Client: The target is an ATP-dependent endonuclease from Pseudomonadota, or possibly one domain of it.

Target sequence: MPADFKCGSGVIAIKEDGVHIIAIGGTSFRRYLELARLLENRVAALRDNDGNYQQNCDERYADVICSRSRVFADRDNTRSTFEISLYQDNADLCDTLFRGPRRTLTVQEYMLANKAEAAFRLLQLHAGELTVPDYIQEALAWIRE

Starting design, a 63-residue minibinder: QKEIISVYIKKDENGNPYFVVIIRDKKTGETTILKVDPKDLDKLAKYSSSPLLFLPYLVAKLQ

A model of the two together, with the target as the first chain:
Amino acid sequence: MPADFKCGSGVIAIKEDGVHIIAIGGTSFRRYLELARLLENRVAALRDNDGNYQQNCDERYADVICSRSRVFADRDNTRSTFEISLYQDNADLCDTLFRGPRRTLTVQEYMLANKAEAAFRLLQLHAGELTVPDYIQEALAWIRE
Amino acid sequence: QKEIISVYIKKDENGNPYFVVIIRDKKTGETTILKVDPKDLDKLAKYSSSPLLFLPYLVAKLQ
């Protein structure tokens, strides 16, 4: 398969008996959005804006979007990835959890270098305290309707 | 070589949440289904994964 010409990753959420989250490579977003025309259930694509929301998240999929599908991403181009959005919305929590005397990276740099580990620690230890970035909340509200 | 391809959150009879995690071997395409408690989430870091896969857990927090 054409491997990952884009560094961005994301997920497809499909409403079933709940919300089913599927990991997607960049080229697969279009295929799922095309298939959404055949589904009775809503399909939400969540992805990074990679510094250009309009081009990467809006215009790129305009020809395949239908009433049952939508692309969600942070509209602030300075919040180019999920990890940046998550840190900015939870800076005090992340600083408390990941700052340490032996660390040479900033907390945000550490989270970007250790994406899965950082996210899992936040979810494991502090799930009840997290502020969920707005675009994710919008996606979940939309897919539930 | 193994990746998490989907996640679904469920509740047991006592209302305690757990995750149903589907893992695929990238070479063979074979899938495995794991039941994972929230306290063990860090053990999933060894697989290729996107943290957004745990969106259902974040949703439960919003309720």

How does the design sit?

Consultant: All structures and binding outcomes here are computed predictions, not measurements. The binder's first strand pairs with a target strand, with backbone hydrogen bonds from binder I5 and V7 to target A23 and I21. Its second helix covers a hydrophobic surface that includes target V11, I21, F82, L123 and L140, while its first helix touches target F120 and Q124. Each variant is compared with the parent sequence, meaning the best design so far.

Client: Up, down, or flat: binding after L53Y, L55Q and Q63E?

Consultant: Down, in the prediction. In the parent's second helix, L53 lies against target V11 and I21 through A23, and L55 against target I21 and L46. Terminal Q63 only grazes target R144. The variant cannot be placed reliably. Putting more polar groups on a hydrophobic surface is a plausible cause, but no single change is isolated.

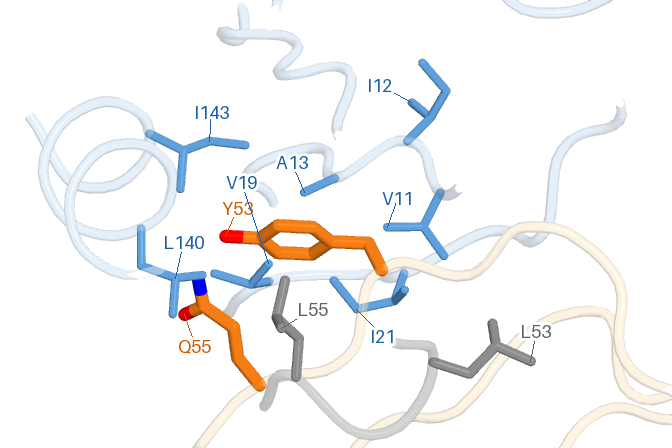
L55Q and L53Y overlaid on the parent's pose near target V11, V19 and I21, with old side chains gray, new ones orange and target residues blue. Here and below, any dashes link polar atoms that lie close in one sampled model; a bond that most other predictions lack is treated as absent in the text.

Client: Does Q63D improve binding to the target?

Consultant: No, it's predicted to be roughly neutral, so the parent stays. The aspartate turns a glancing contact with target R144 into a salt bridge. Elsewhere, binder I9 gains a backbone hydrogen bond to target V19, and binder K39 loses one to target Q124. A charge pair at a chain end may be too exposed to add much.

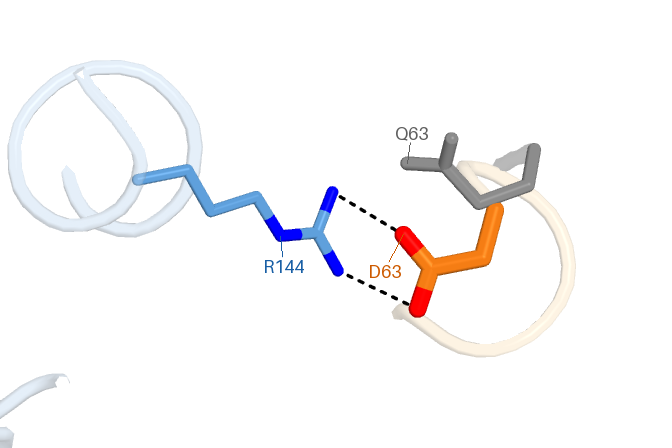
Q63D beside target R144.

Client: Are D40E, L41A and L53K together likely to harm binding?

Consultant: Yes, they are predicted to be harmful, and no dependable pose emerges. Binder D40 and L41, where the first helix begins, hardly reach the target in the parent. That makes L53K the main suspect, since it puts a charge where leucine meets target V11 and I21, though the other changes could contribute.

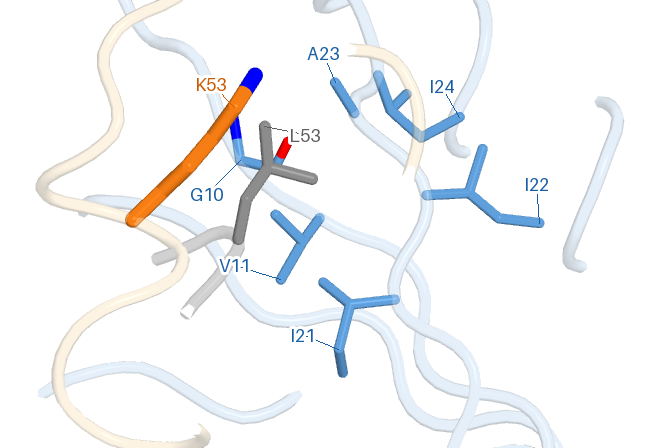
L53K overlaid on the parent's pose, with target V11, I21, I22 and A23.

Client: Is P51L favourable or unfavourable for binding?

Consultant: Favourable, as modelled, and this variant becomes the parent sequence. In the second helix, proline contacts target F82 and A119, whereas leucine reaches target V11 and F82. The pose shifts: binder I9 pairs with target V19 and packs against it and I21, while binder K39, D42 and L44 lose contacts with target Q124 or F120. The longer hydrophobic side chain may favour a seating that extends the strand pairing.

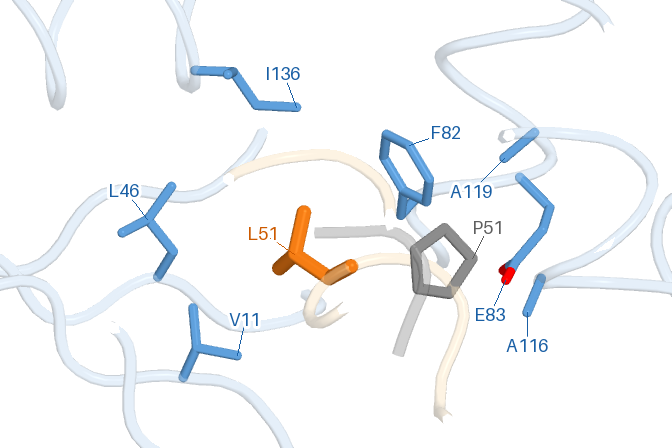
P51L among target V11, F82 and A119.

Client: Up, down, or flat after S48M, L51M and F54Y?

Consultant: Predicted binding is sharply down. In the new parent, L51 meets target V11 and F82, and F54 occupies a pocket of target F82, L86, L123, L130 and I136. Binder S48, in a loop, just brushes target A116. The variant has no reliable placement, so its contacts cannot apportion the blame.

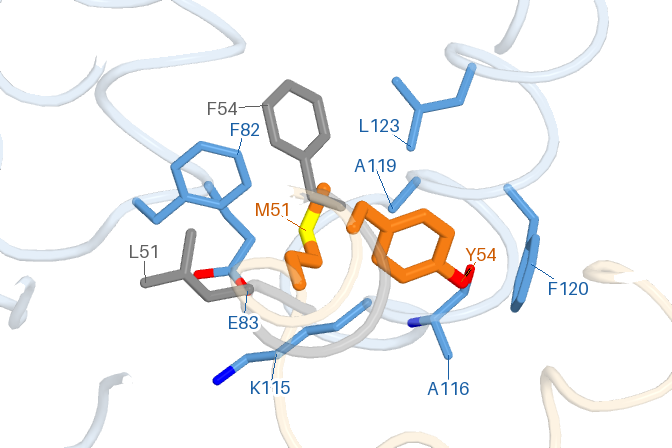
F54Y and L51M with target F82, A119, F120 and L123.

Client: Does F54Y alone improve binding?

Consultant: No, it makes predicted binding worse. Tyrosine leaves most of the phenylalanine's pocket and lies against target V11 and F82. The pose moves, and binder S50 loses its hydrogen bonds to the backbone of target K115 and A116. The pocket probably accommodates a hydroxyl poorly. The drop is smaller than with all three changes, suggesting that S48M, L51M or both add harm.

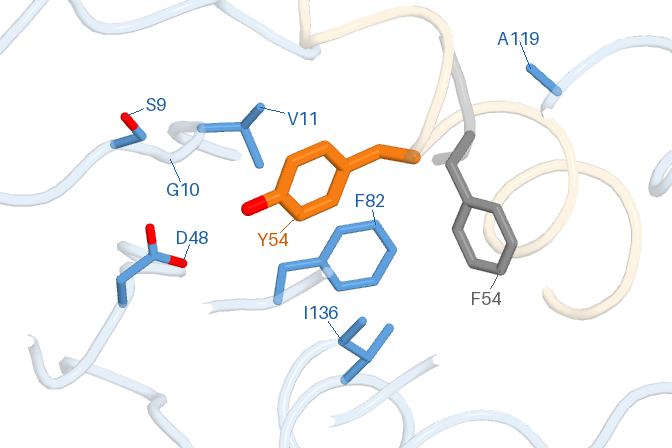
F54Y near target V11, F82 and I136.

Client: Are I9V, D42K and S50G likely to be harmful?

Consultant: No, they are predicted to be beneficial, and all three carry forward. Binder V9 keeps the backbone pairing with target V19 but sheds isoleucine's packing. Binder K42 rests against target F120, as the aspartate does. Glycine at binder position 50 gives up serine's hydrogen bonds to target E83, K115 and A116, leaving only light contact. These losses don't explain the gain, and no one change can take the credit.

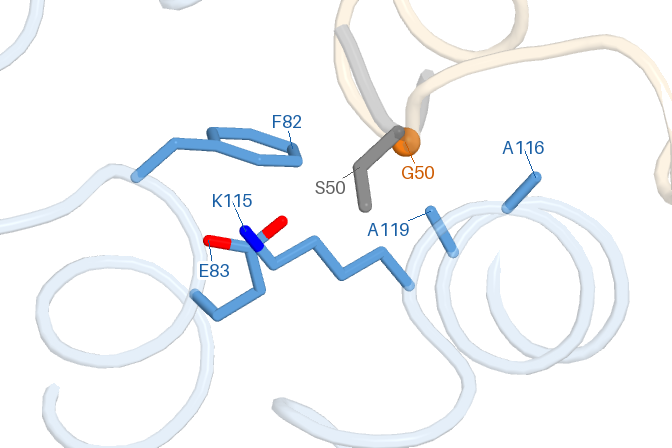
S50G facing target F82, E83, K115 and A116.

Client: Would you call S6L favourable or unfavourable?

Consultant: Strongly unfavourable, by prediction. Serine and leucine at this first-strand position both lie against target I22, so the contacts don't account for the drop. Adding hydrophobic bulk beside a hydrophobic target residue is not automatically useful.

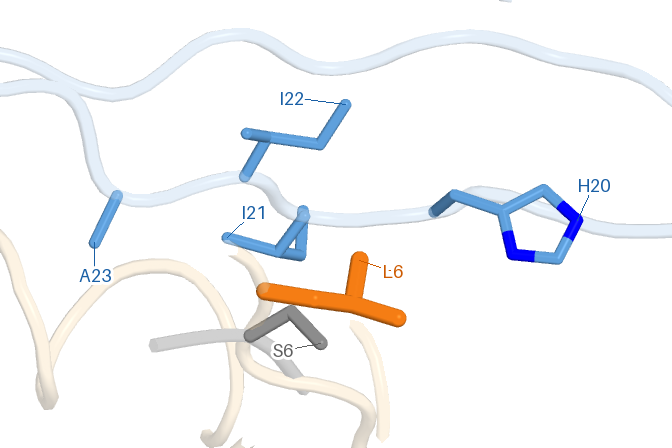
S6L alongside target H20 and I22.

Client: Is binding up, down, or flat with S48I, P56Y and L62M?

Consultant: Far down in the prediction, with no trustworthy pose. In the parent, P56 sits against target I21, S48 skims target A116, and L62 skims target L140 and R144. Tyrosine might crowd the target strand, or isoleucine might distort the binder's loop, but these possibilities aren't separated.

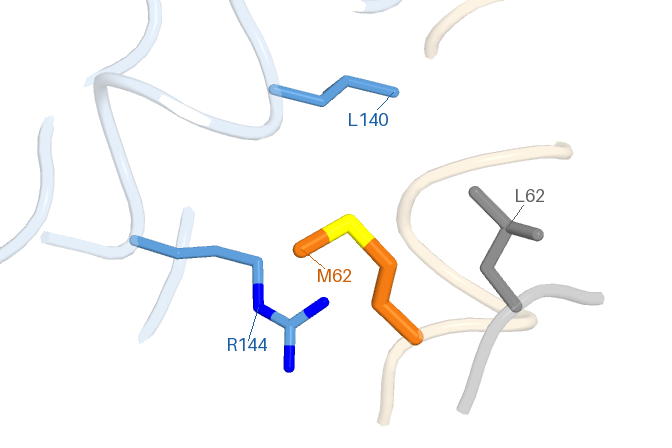
L62M near target L140 and R144.

Client: Do Y8Q and F54W improve binding?

Consultant: No, the computed effect is roughly neutral, and neither is kept. Tryptophan holds most of the pocket, trading target I136 for L122. On the binder's strand, glutamine hydrogen-bonds to the backbone of target D17 instead of G18 and still touches target H20. Binder K10 gains a salt bridge to target D17. The pocket seems to accept a larger aromatic ring, although the changes could offset each other.

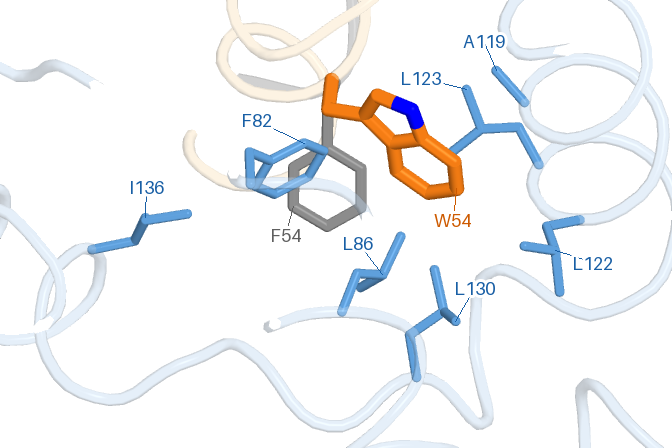
F54W among target F82, L86, L122, L123 and L130.

Client: Is harm likely from A45V and L62Q?

Consultant: No, a benefit is predicted, and both join the parent sequence. In the first helix, valine keeps alanine's contact with target A116 and adds target F120. At the end of the second helix, glutamine settles against target R144, which leucine scarcely reaches. A larger hydrophobic group plausibly suits the aromatic ring, and a polar one the arginine, but their separate contributions are unknown.

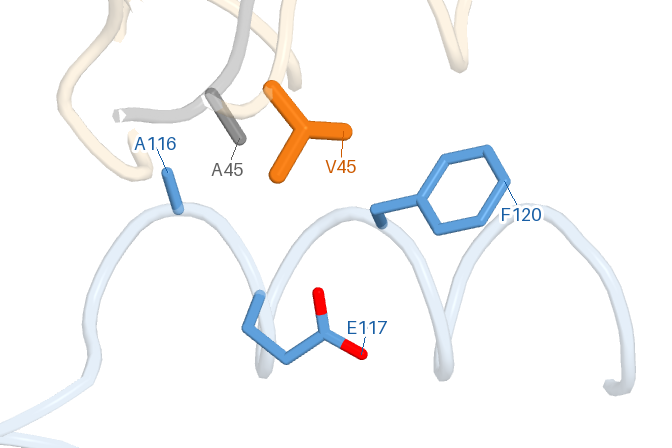
A45V beside target A116, E117 and F120.

Client: Up, down, or flat: binding after P56M?

Consultant: Flat, as predicted, so proline stays. Methionine has less contact with target I21 than proline does, and binder L55 loses target L46. Meanwhile binder S6, L51 and L52 pick up target H20, G10 and V11, respectively. The gains and losses may simply balance.

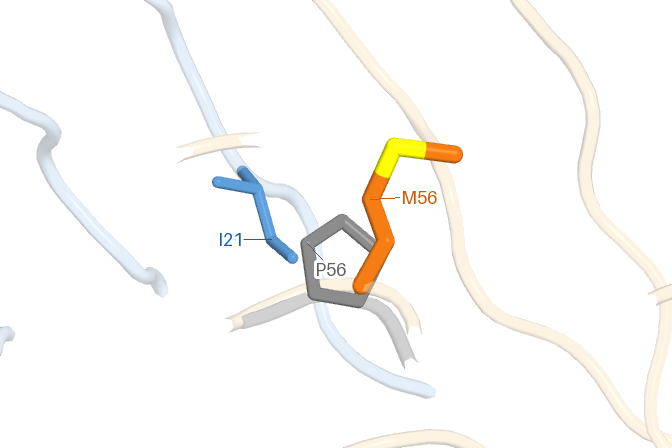
P56M next to target I21.

Client: Do V9R and K42E improve binding?

Consultant: No, they make predicted binding much worse, and the variant finds no convincing pose. In the parent, V9 pairs with target V19 and K42 leans on target F120. Arginine brings a long, charged side chain to a hydrophobic stretch of strand. It is the likelier culprit, since earlier parents manage with an acidic residue at 42, but that remains an inference.

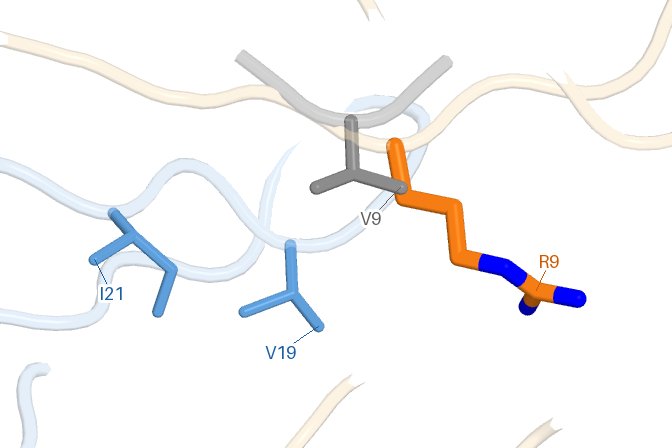
V9R with target V19 and I21.

Client: Is S48E likely to be harmful?

Consultant: Yes, it is expected to be very harmful. Serine only grazes target A116, and glutamate makes no consistent target contact. Farther away, binder Y8 loses its hydrogen bond to target E16, and binder Y57 loses target A127. Local contacts don't explain so large an effect. Perhaps this loop helps position the second helix.

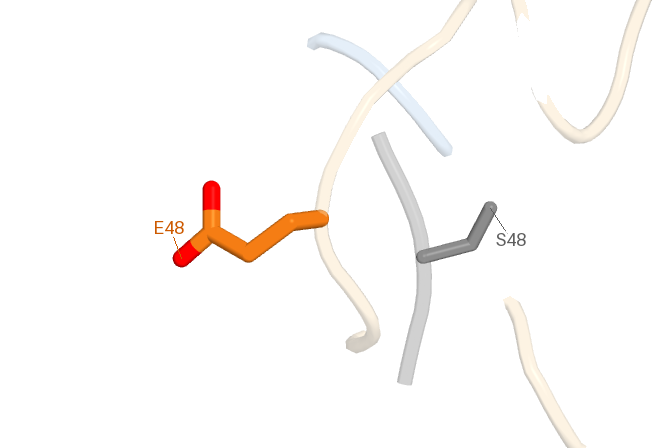
S48E with the parent overlaid on the variant's pose, and no target residue near enough to draw.

Client: Favourable or unfavourable: Y8T with Y57I?

Consultant: Markedly unfavourable in the prediction. In the parent, Y8 hydrogen-bonds to target E16 and covers target G18, V19 and H20, while Y57 lies on target L123 and A127. The variant's placement is uncertain. Short, branched side chains may fail to span those distances, though either change could be responsible.

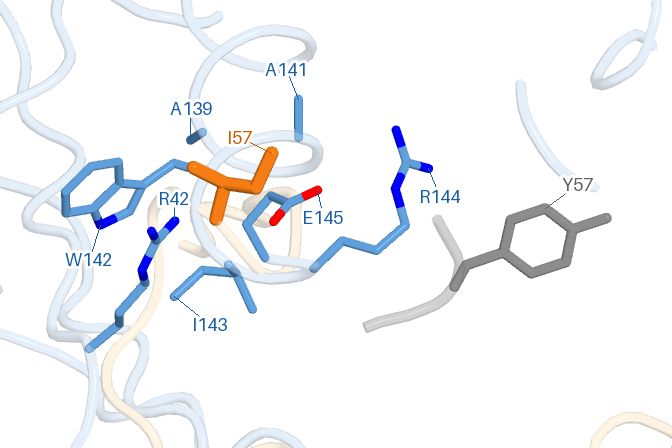
Y57I overlaid on the parent's pose, with target W142, I143 and R144.

Client: And Y8H: up, down, or flat?

Consultant: Predicted binding is flat, and tyrosine is retained. Histidine hydrogen-bonds to target H20 and the backbone of target E16 and D17, while giving up tyrosine's packing against target G18 and V19. Binder K10 gains a salt bridge to target D17. This polar target loop appears to accept alternative partners without rewarding extra hydrogen bonds.

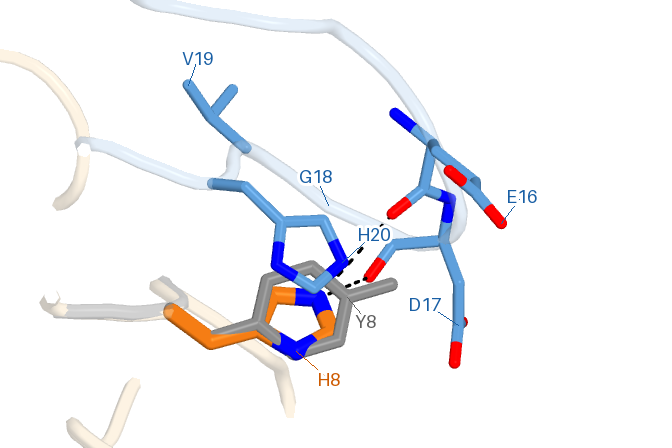
Y8H beside target E16, D17 and H20.

Client: Do I5Y and G50Y improve binding?

Consultant: No, modelled binding is far worse. Binder position 5 keeps its backbone bond to target A23. Tyrosine at 50 makes much more contact than glycine, reaching target F82, E83, L86, M111, K115 and A119. However, binder V45 loses target F120, and binder L58 loses target L140. The ring may wedge the helices out of their preferred seating, though I5Y could also be at fault.

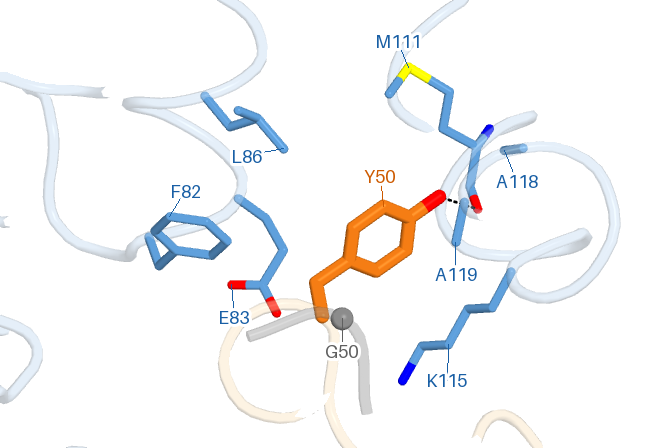
G50Y among target F82, E83, M111 and K115.

Client: Which design comes out best overall?

Consultant: The one carrying I9V, D42K, A45V, S50G, P51L and L62Q. It is predicted to bind far better than the start, with a confidently modelled interface.

Final sequence: QKEIISVYVKKDENGNPYFVVIIRDKKTGETTILKVDPKDLKKLVKYSSGLLLFLPYLVAKQQ

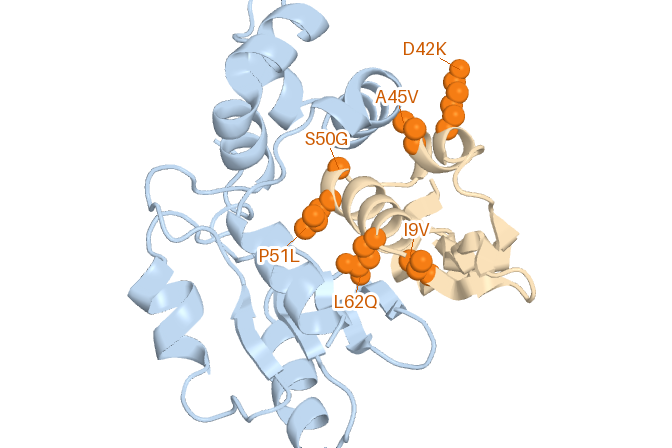
The final complex, with the target pale blue, the binder pale orange and side chains that differ from the start as orange spheres.

Client: So what does this target want from a binder?

Consultant: The predictions favour a paired strand beside a hydrophobic helix. Binder I5, V7 and V9 bond through their backbones to target A23, I21 and V19. Position 8 suits a side chain that can hydrogen-bond to the loop around target E16, such as tyrosine or histidine.

On the second helix, they favour leucine at 51 against target V11 and F82, and phenylalanine, or perhaps tryptophan, at 54 in the pocket around target L86 and L123. Binder L55, Y57, L58 and V59 extend that hydrophobic face. At the edges, the best design sets K42 and V45 against target F120 and Q62 against target R144.

They also favour keeping the binder small in places, with serine at 6 and 48 and glycine at 50. Avoid leucine at 6, glutamate at 48 and tyrosine at 54, each predicted to hurt on its own. With less certainty, avoid charge at 9, polarity at 55 and bulk at 50. Extra salt bridges at the rim bring no clear predicted gain.